User: The target is a phosphoesterase from a Candidatus Bathyarchaeota archaeon.

Target sequence: MRIGILSDSHDNLVNIEKAVKTLNQFSIDLAIHLGDYIAPFSIRRIGELLKTRLIGVFGNNDGDKYLILSNAKTYGFEIYDSPYMLNIDGYSILAMHGYSSKEFTKSLIHSLCLSGKYDVIMYGHTHEVHIEKIGKSLIINPGEVFGYLSGNASIAVLDLDGLKTEIVKL

Starting binder: MSQKEREEIYQKGLERVARKAKKLAKSDEDALGAVSAFRQMFWYIYEMGVPREEALARFVPKLPLQDLRDLMVEAMENVAKAMQ

The two are predicted to dock like this:
């Protein structure tokens, strides 16, 4: 099973379109969006172009949750409060956005790794690419689709067969 | 005007606001706040039909710096001209 992972799109429609077209080319089975969609523009553009289902979590800047959920329902997308636990192909996957500062978020991720409960921990919020294995946990931050804060726009593709991860620049 | 044409106007405004706000703001958080204000005002005015002066009154004063408030007024003026 192949999972497309994106985050922090902040309604940058050009980069959202690039991201979704790239995910479609990777023949993914599921998209996971880690939050900060920001408004229905992102959901509409993703829904018009994405060829797979999407599961998401809310980010800290997703203030109009009702509007986001209403638009997500149109495309059959499921968006939950962060954090959200997934079980896929026997792997335990924690999908989350992040909380407070970048430093606090990274400290929280490290503590979750030490729990030994998760095979994969996916997070956003920091706008920074992060791929690392700590104990049994694979950490994935796909970076930002927005592209403005880091100077780079990216997504991730995770192949559950061997837990192989690729960062794809947009 | 089509939805696609409206989205193109939105995207150009977003990019201009993002670049200028990054230079004007004292933090990335304030720059993202300006970007969010632009997006929300665009949505309220052009997708929800909220009167322009009401949307400006709601969002512009919440920005922390006068330069960001001025940028927002200018950005929404540029959008209004493009929508004509």
């Amino acid at each position: 099973m192949r999972i497309g992972i994106l985050s922090d799109s902040h309604d940058n429609l050009v980069n959202i379109e690039k991201a979704v077209k790239t995910l479609n080319q990777f023949s993914i089975d599921l998209a996971i969006h880690l939050g900060d969609y920001i408004a229905p523009f992102s959901i509409r553009r993703i829904g018009e172009l994405l060829k797979t289902r999407l599961i998401g979590v809310f980010g800290n800047n997703d203030g109009d949750k009702y509007l986001i959920l209403s638009n997500a329902k149109t495309y059959g997308f499921e968006i939950y409060d962060s954090p959200y636990m997934l079980n896929i192909d026997g792997y335990s996957i924690l999908a989350m956005h992040g909380y407070s500062s970048k430093e606090f978020t990274k400290s929280l991720i490290h503590s979750l790794c030490l729990s030994g409960k998760y095979d994969v921990i996916m997070y956003g919020h920091t706008h920074e690419v992060h791929i690392e294995k700590i104990g049994k946990s694979l950490i994935i931050n796909p970076g930002e689709v927005f592209g403005y804060l880091s100077g780079n726009a990216s997504i991730a593709v995770l192949d559950l067969d061997g837990l192989k991860t690729e960062i794809v620049k947009l | 005007m089509s939805q696609k044409e409206r989205e193109e106007i939105y995207q150009k405004g977003l990019e201009r606001v993002a670049r200028k706000a990054k230079k004007l703001a004292k933090s990335d958080e304030d720059a993202l706040g300006a970007v969010s204000a632009f997006r929300q005002m665009f949505w309220y005015i052009y997708e929800m039909g909220v009167p322009r002066e009401e949307a400006l009154a709601r969002f512009v004063p919440k920005l922390p710096l006068q330069d960001l408030r001025d940028l927002m007024v200018e950005a929404m003026e540029n959008v209004a001209k493009a929508m004509q």

Reply: All structures and binding effects here are computed, and only experiments could confirm them.

User: The first candidate is L32N. Leu32, in the binder's second helix, packs against the target's His10, Phe146 and Leu149. How does it fare?

Reply: It ranks worse, so the starting design stays the parent. The model cannot place this candidate reliably, but a polar amide probably suits that largely hydrophobic patch less than leucine does.

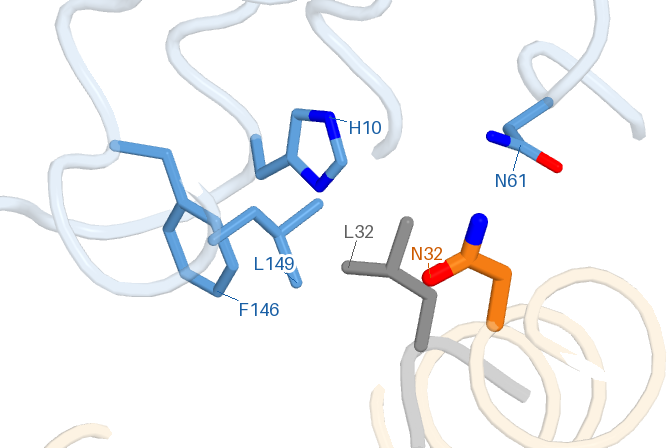
L32N, with the old side chain gray, the new one orange, and target His10, Asn61, Phe146 and Leu149 blue. Only one of the repeated predictions is pictured each time, with dashes for its possible hydrogen bonds; a bond that most other predictions lack is treated as absent in the text.

User: What about A18P? Ala18, in the binder's first helix, touches target Phe146 and Tyr148.

Reply: The change is predicted to be deleterious, and the binding geometry is uncertain. Proline lacks a backbone NH and may distort the helix.

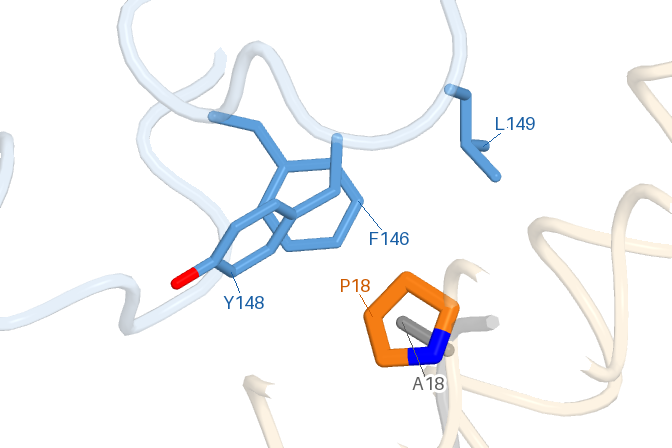
A18P beside target Phe146, Tyr148 and Leu149.

User: And E47M? The binder's Glu47, in helix 2, rests against target Phe41.

Reply: It is predicted to be neutral and is not kept. No dependable pose emerges to explain why.

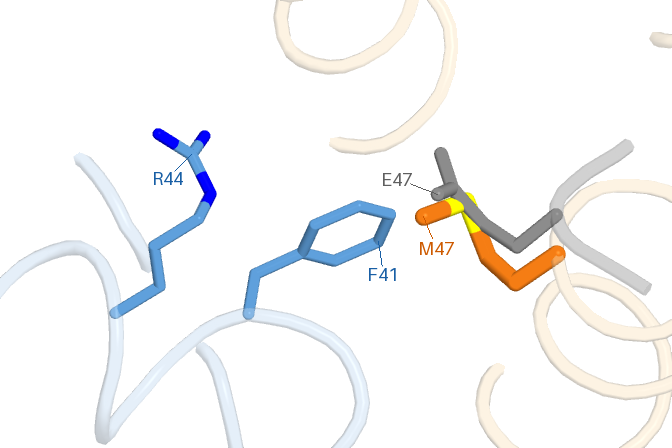
E47M with target Phe41 and Arg44.

User: A31F changes a helix 2 alanine that has no consistent contact with the target. What happens?

Reply: This candidate ranks far better and becomes the parent. Phe31 packs against the target's Phe146, Tyr148 and Leu149, so the ring probably buries hydrophobic surface that alanine cannot reach.

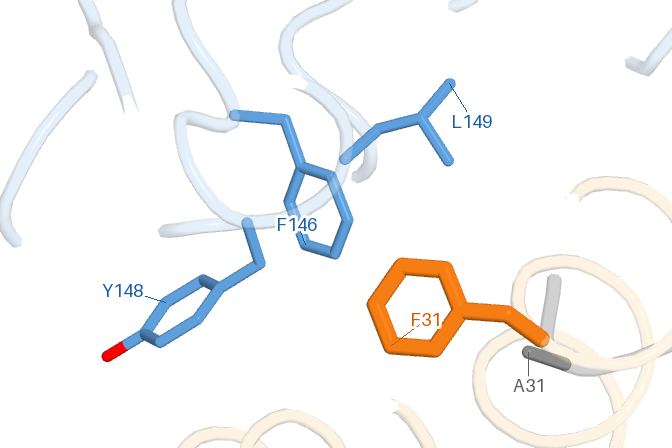
A31F alongside target Phe146, Tyr148 and Leu149.

User: How about E15Q? Glu15, in helix 1, only grazes target Val14 and Tyr148.

Reply: Binding is predicted to be weaker, and the parent stays. Gln15 packs on Tyr148 and the binder's Glu47 settles against target Phe41, so the contacts do not explain the decline.

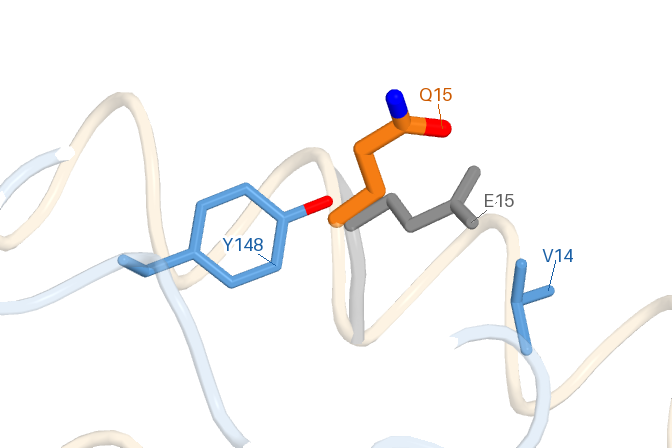
E15Q near target Val14 and Tyr148.

User: Next is Q11L. Gln11, in helix 1, hydrogen-bonds to target Asn12 and the Leu13 backbone, and packs on Leu13 and Val14.

Reply: By the model, this candidate is much less likely to bind. Its placement is unresolved, but leucine's side chain cannot make those hydrogen bonds, which is the likely cost.

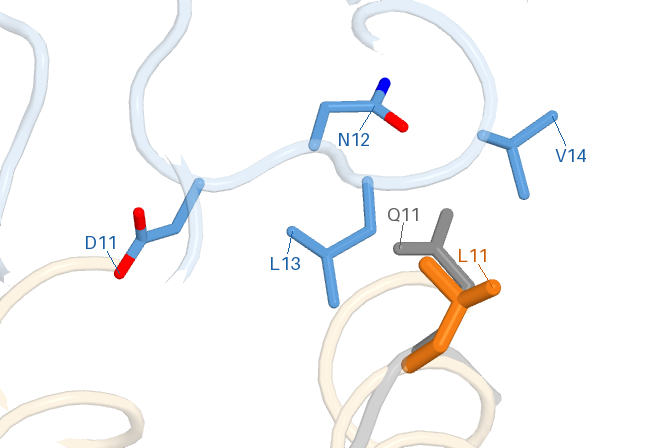
Q11L with target Asp11, Asn12, Leu13 and Val14.

User: What does Q3R do? Gln3, at the start of helix 1, brushes target Arg44 and Glu48.

Reply: It is predicted to be beneficial and is carried into the parent. Arg3 forms a salt bridge with Glu48 and packs against Arg44. Those gains apparently outweigh the repulsion between the arginines.

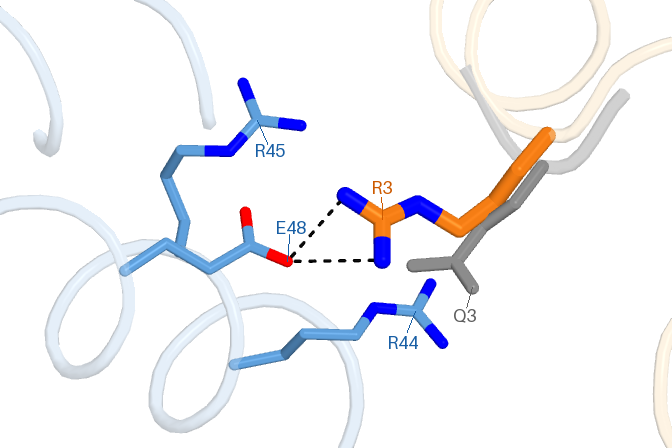
Q3R facing target Arg44, Arg45 and Glu48.

User: And K22V? Lys22, in helix 1, hydrogen-bonds to the backbone of target Leu149.

Reply: It ranks far worse. Val22 only skims target Tyr148, and the binder's Leu32 loses touch with target His127. Short, nonpolar valine cannot replace lysine's bond, which probably helps secure this loop.

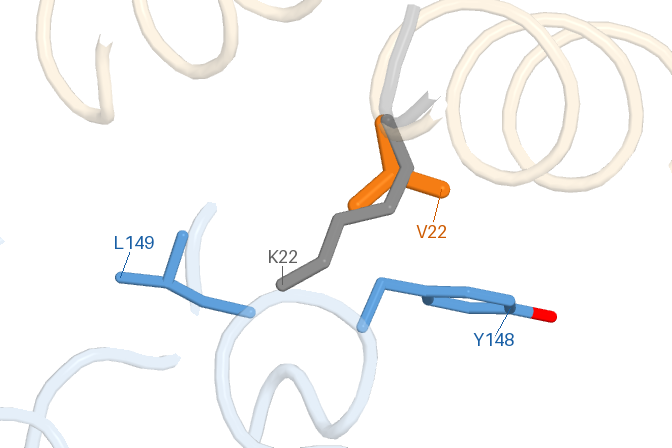
K22V beside target Tyr148 and Leu149.

User: Q11W replaces the glutamine that bonds to target Asn12 and Leu13 and touches Val14. What is the outcome?

Reply: The candidate is predicted to bind much more weakly. There is no trustworthy pose, though a bulky indole seems unlikely to reproduce the amide's hydrogen bonding.

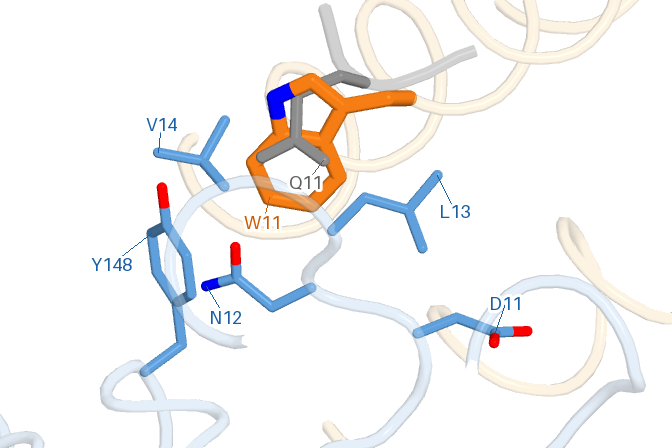
Q11W among target Asp11, Asn12, Leu13, Val14 and Tyr148.

User: What about A18I + F31Y? In the parent, Ala18 touches target Tyr148, and Phe31 packs on Phe146, Tyr148 and Leu149.

Reply: The pair ranks far worse. Ile18 contacts Phe146 and Tyr148, while Tyr31 keeps only Leu149, and the binder's Lys22 shifts its bond from the Leu149 backbone to that of Tyr148. Isoleucine may crowd the ring out, or the hydroxyl may fit poorly, but the effects cannot be separated.

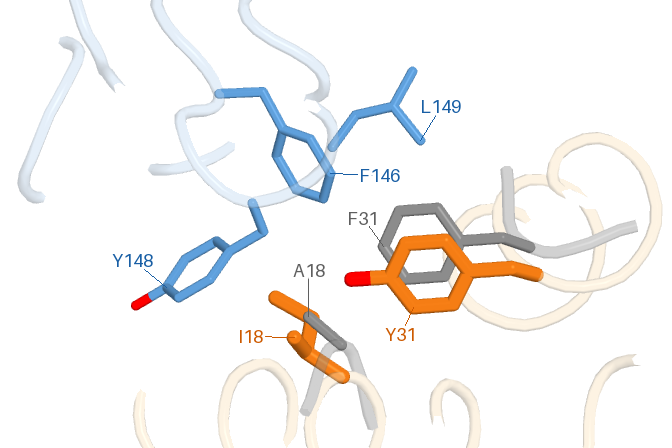
A18I + F31Y with target Phe146, Tyr148 and Leu149.

User: And F31Y + E47Q? Phe31 sits on that same patch, while Glu47 makes only glancing contact with target Phe41 and Arg44.

Reply: This combination is predicted to be strongly deleterious, and the model cannot settle on a pose. Both tyrosine candidates fare badly, which casts suspicion on the hydroxyl, although neither isolates it.

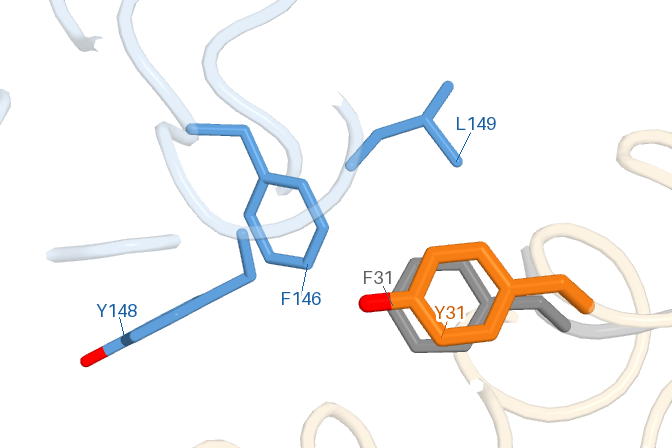
F31Y beside target Phe146, Tyr148 and Leu149.

User: How does R3M + E15F fare? Arg3 pairs with target Glu48 and lies against Arg44, and Glu15 now packs on Tyr148.

Reply: It ranks far below the parent. Met3 makes no lasting contact, while Phe15 still touches Tyr148. The binder's Tyr10 also loses its bond to the target's Asp11 backbone, and its Leu32 and Trp43 leave target His10 and Phe41, respectively. The missing salt bridge may contribute, but either change could be responsible.

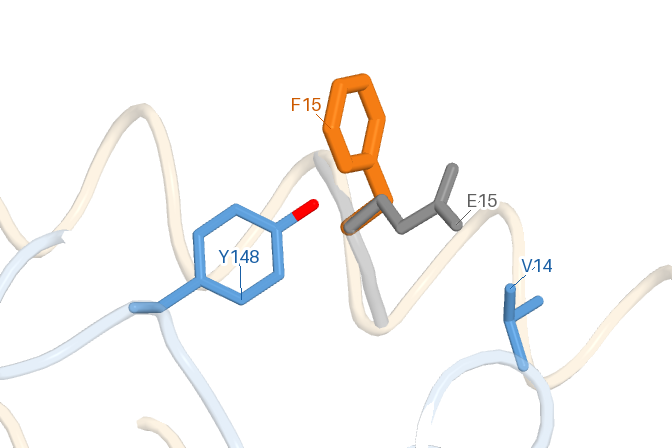
E15F near target Val14 and Tyr148.

User: Next comes R39S + A82E. Arg39, in helix 2, forms a salt bridge with target Asp11 and packs on Asp11, Ile38 and Phe41. Ala82, in helix 4, has no regular target contact.

Reply: This candidate is predicted to bind much more tightly and becomes the parent. Ser39 touches only Asp11, and Glu82 stays off the interface. The binder's Ser36 now meets target Ile38, its Tyr44 hydrogen-bonds to Asp64, and its Trp43 trades Leu67 for Arg44. A smaller residue at 39 may let helix 2 seat better, though neither change is tested alone.

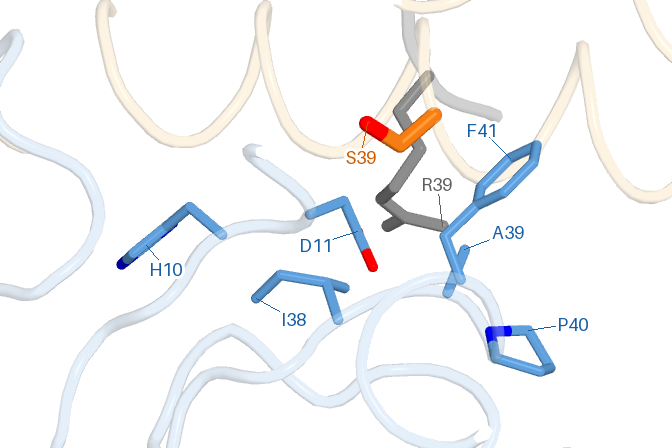
R39S with target His10, Asp11, Ile38, Ala39, Pro40 and Phe41.

User: What about Q11M + W43I? Gln11 bonds to target Asn12 and Leu13, while Trp43, in helix 2, covers target Pro40, Phe41 and Arg44.

Reply: The model makes binding far less likely. Met11 touches Asn12, Leu13 and Val14 without hydrogen bonds, and Ile43 contacts only target Ala39 and Phe41. Lost polar bonds and reduced packing could both contribute.

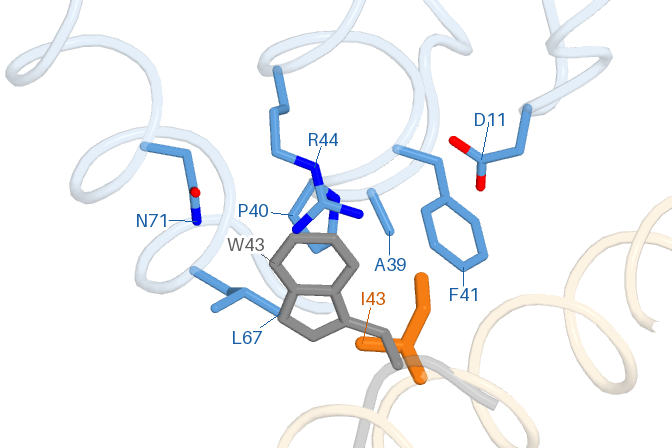
W43I among target Asp11, Ala39, Pro40, Phe41, Arg44, Leu67 and Asn71.

User: And W43L alone, replacing the tryptophan on target Pro40, Phe41 and Arg44?

Reply: That ranks worse. Leu43 keeps Pro40 and Phe41 but misses Arg44. The binder's Ser39 gains a hydrogen bond to target Asp11, but its Ser36, Phe42 and Tyr44 lose their links to Ile38, Phe41 and Asp64, respectively. The broad indole probably steadies this whole stretch.

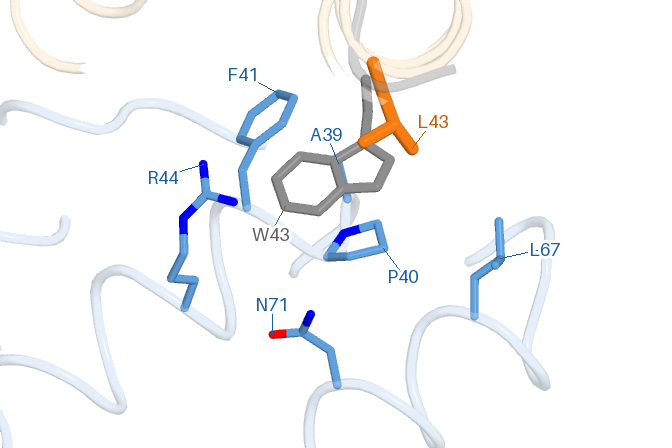
W43L with target Ala39, Pro40, Phe41, Arg44, Leu67 and Asn71.

User: How about R3Q + Y10H? Arg3 bridges to target Glu48 near Arg44 and Arg45. Tyr10, in helix 1, bonds to the target's Asp11 backbone and packs on Leu13 and Phe41.

Reply: The ranking is about the same, so the parent stays. Gln3 hydrogen-bonds to Glu48 and packs on Arg44, while His10 on the binder packs against Asp11 and Phe41. These substitute contacts may suffice, or opposing effects may cancel.

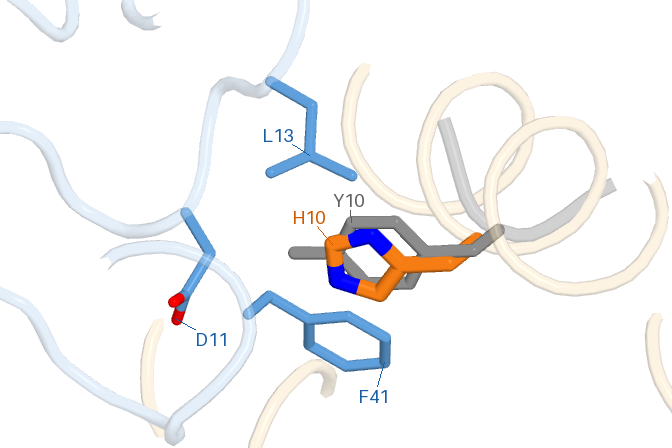
Y10H beside target Asp11, Leu13 and Phe41.

User: What does Q11R do, given Gln11's bonds to target Asn12 and Leu13 and its contact with Val14?

Reply: Predicted binding is much weaker. Arg11 keeps only Val14, and the binder's Leu14 and Glu15 lose contact with target Asn12 and Tyr148, respectively. Polarity alone seems insufficient: the site probably needs glutamine's length and amide geometry.

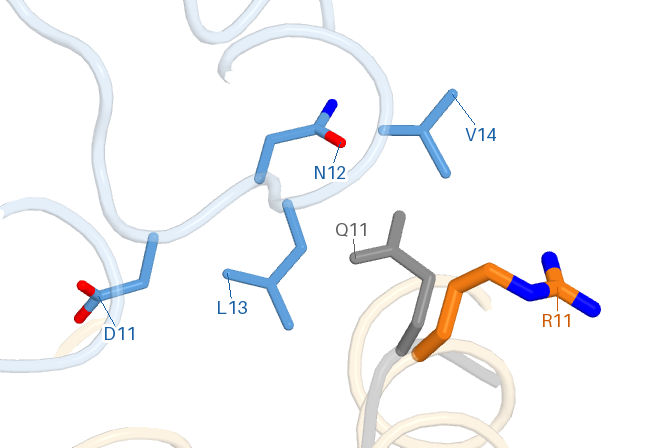
Q11R with target Asp11, Asn12, Leu13 and Val14.

User: Which design is best overall?

Reply: The one carrying Q3R + A31F + R39S + A82E. It ranks far better than the start, and its interface is modelled with confidence.

Final binder: MSRKEREEIYQKGLERVARKAKKLAKSDEDFLGAVSAFSQMFWYIYEMGVPREEALARFVPKLPLQDLRDLMVEAMENVAKEMQ

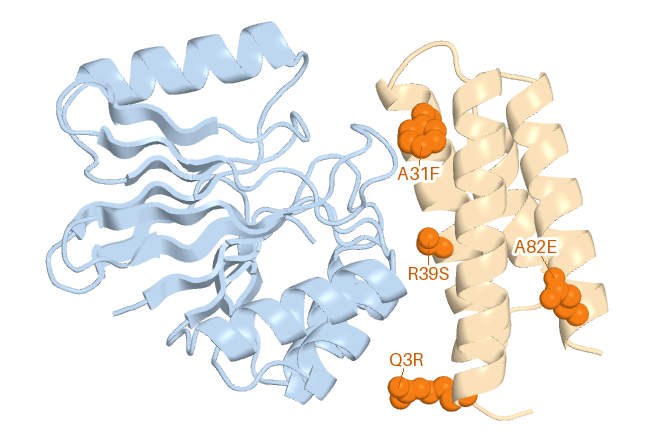
The final complex, with the target pale blue, the binder pale orange and side chains that differ from the start as orange spheres.

User: What does this target want from a binder?

Reply: The predictions favor hydrophobic packing on the target's Phe146, Tyr148 and Leu149 loop, chiefly from the binder's Phe31, with Leu32 beside it, a small Ala18 and Lys22 bonding to the loop's backbone. They also favor a broad Trp43 over target Pro40, Phe41 and Arg44, and Gln11 for hydrogen bonds to target Asn12 and Leu13.

Arg3 suits target Glu48, although glutamine ranks similarly when paired with Y10H. Serine at binder position 39 is favored over arginine, at least together with Glu82, and position 47 tolerates methionine.

The predictions argue against replacing Gln11, shrinking Trp43, or introducing Gln15, Pro18, Val22 or Asn32 into the binder. Tyrosine at 31 is also suspect, though it appears only in combination.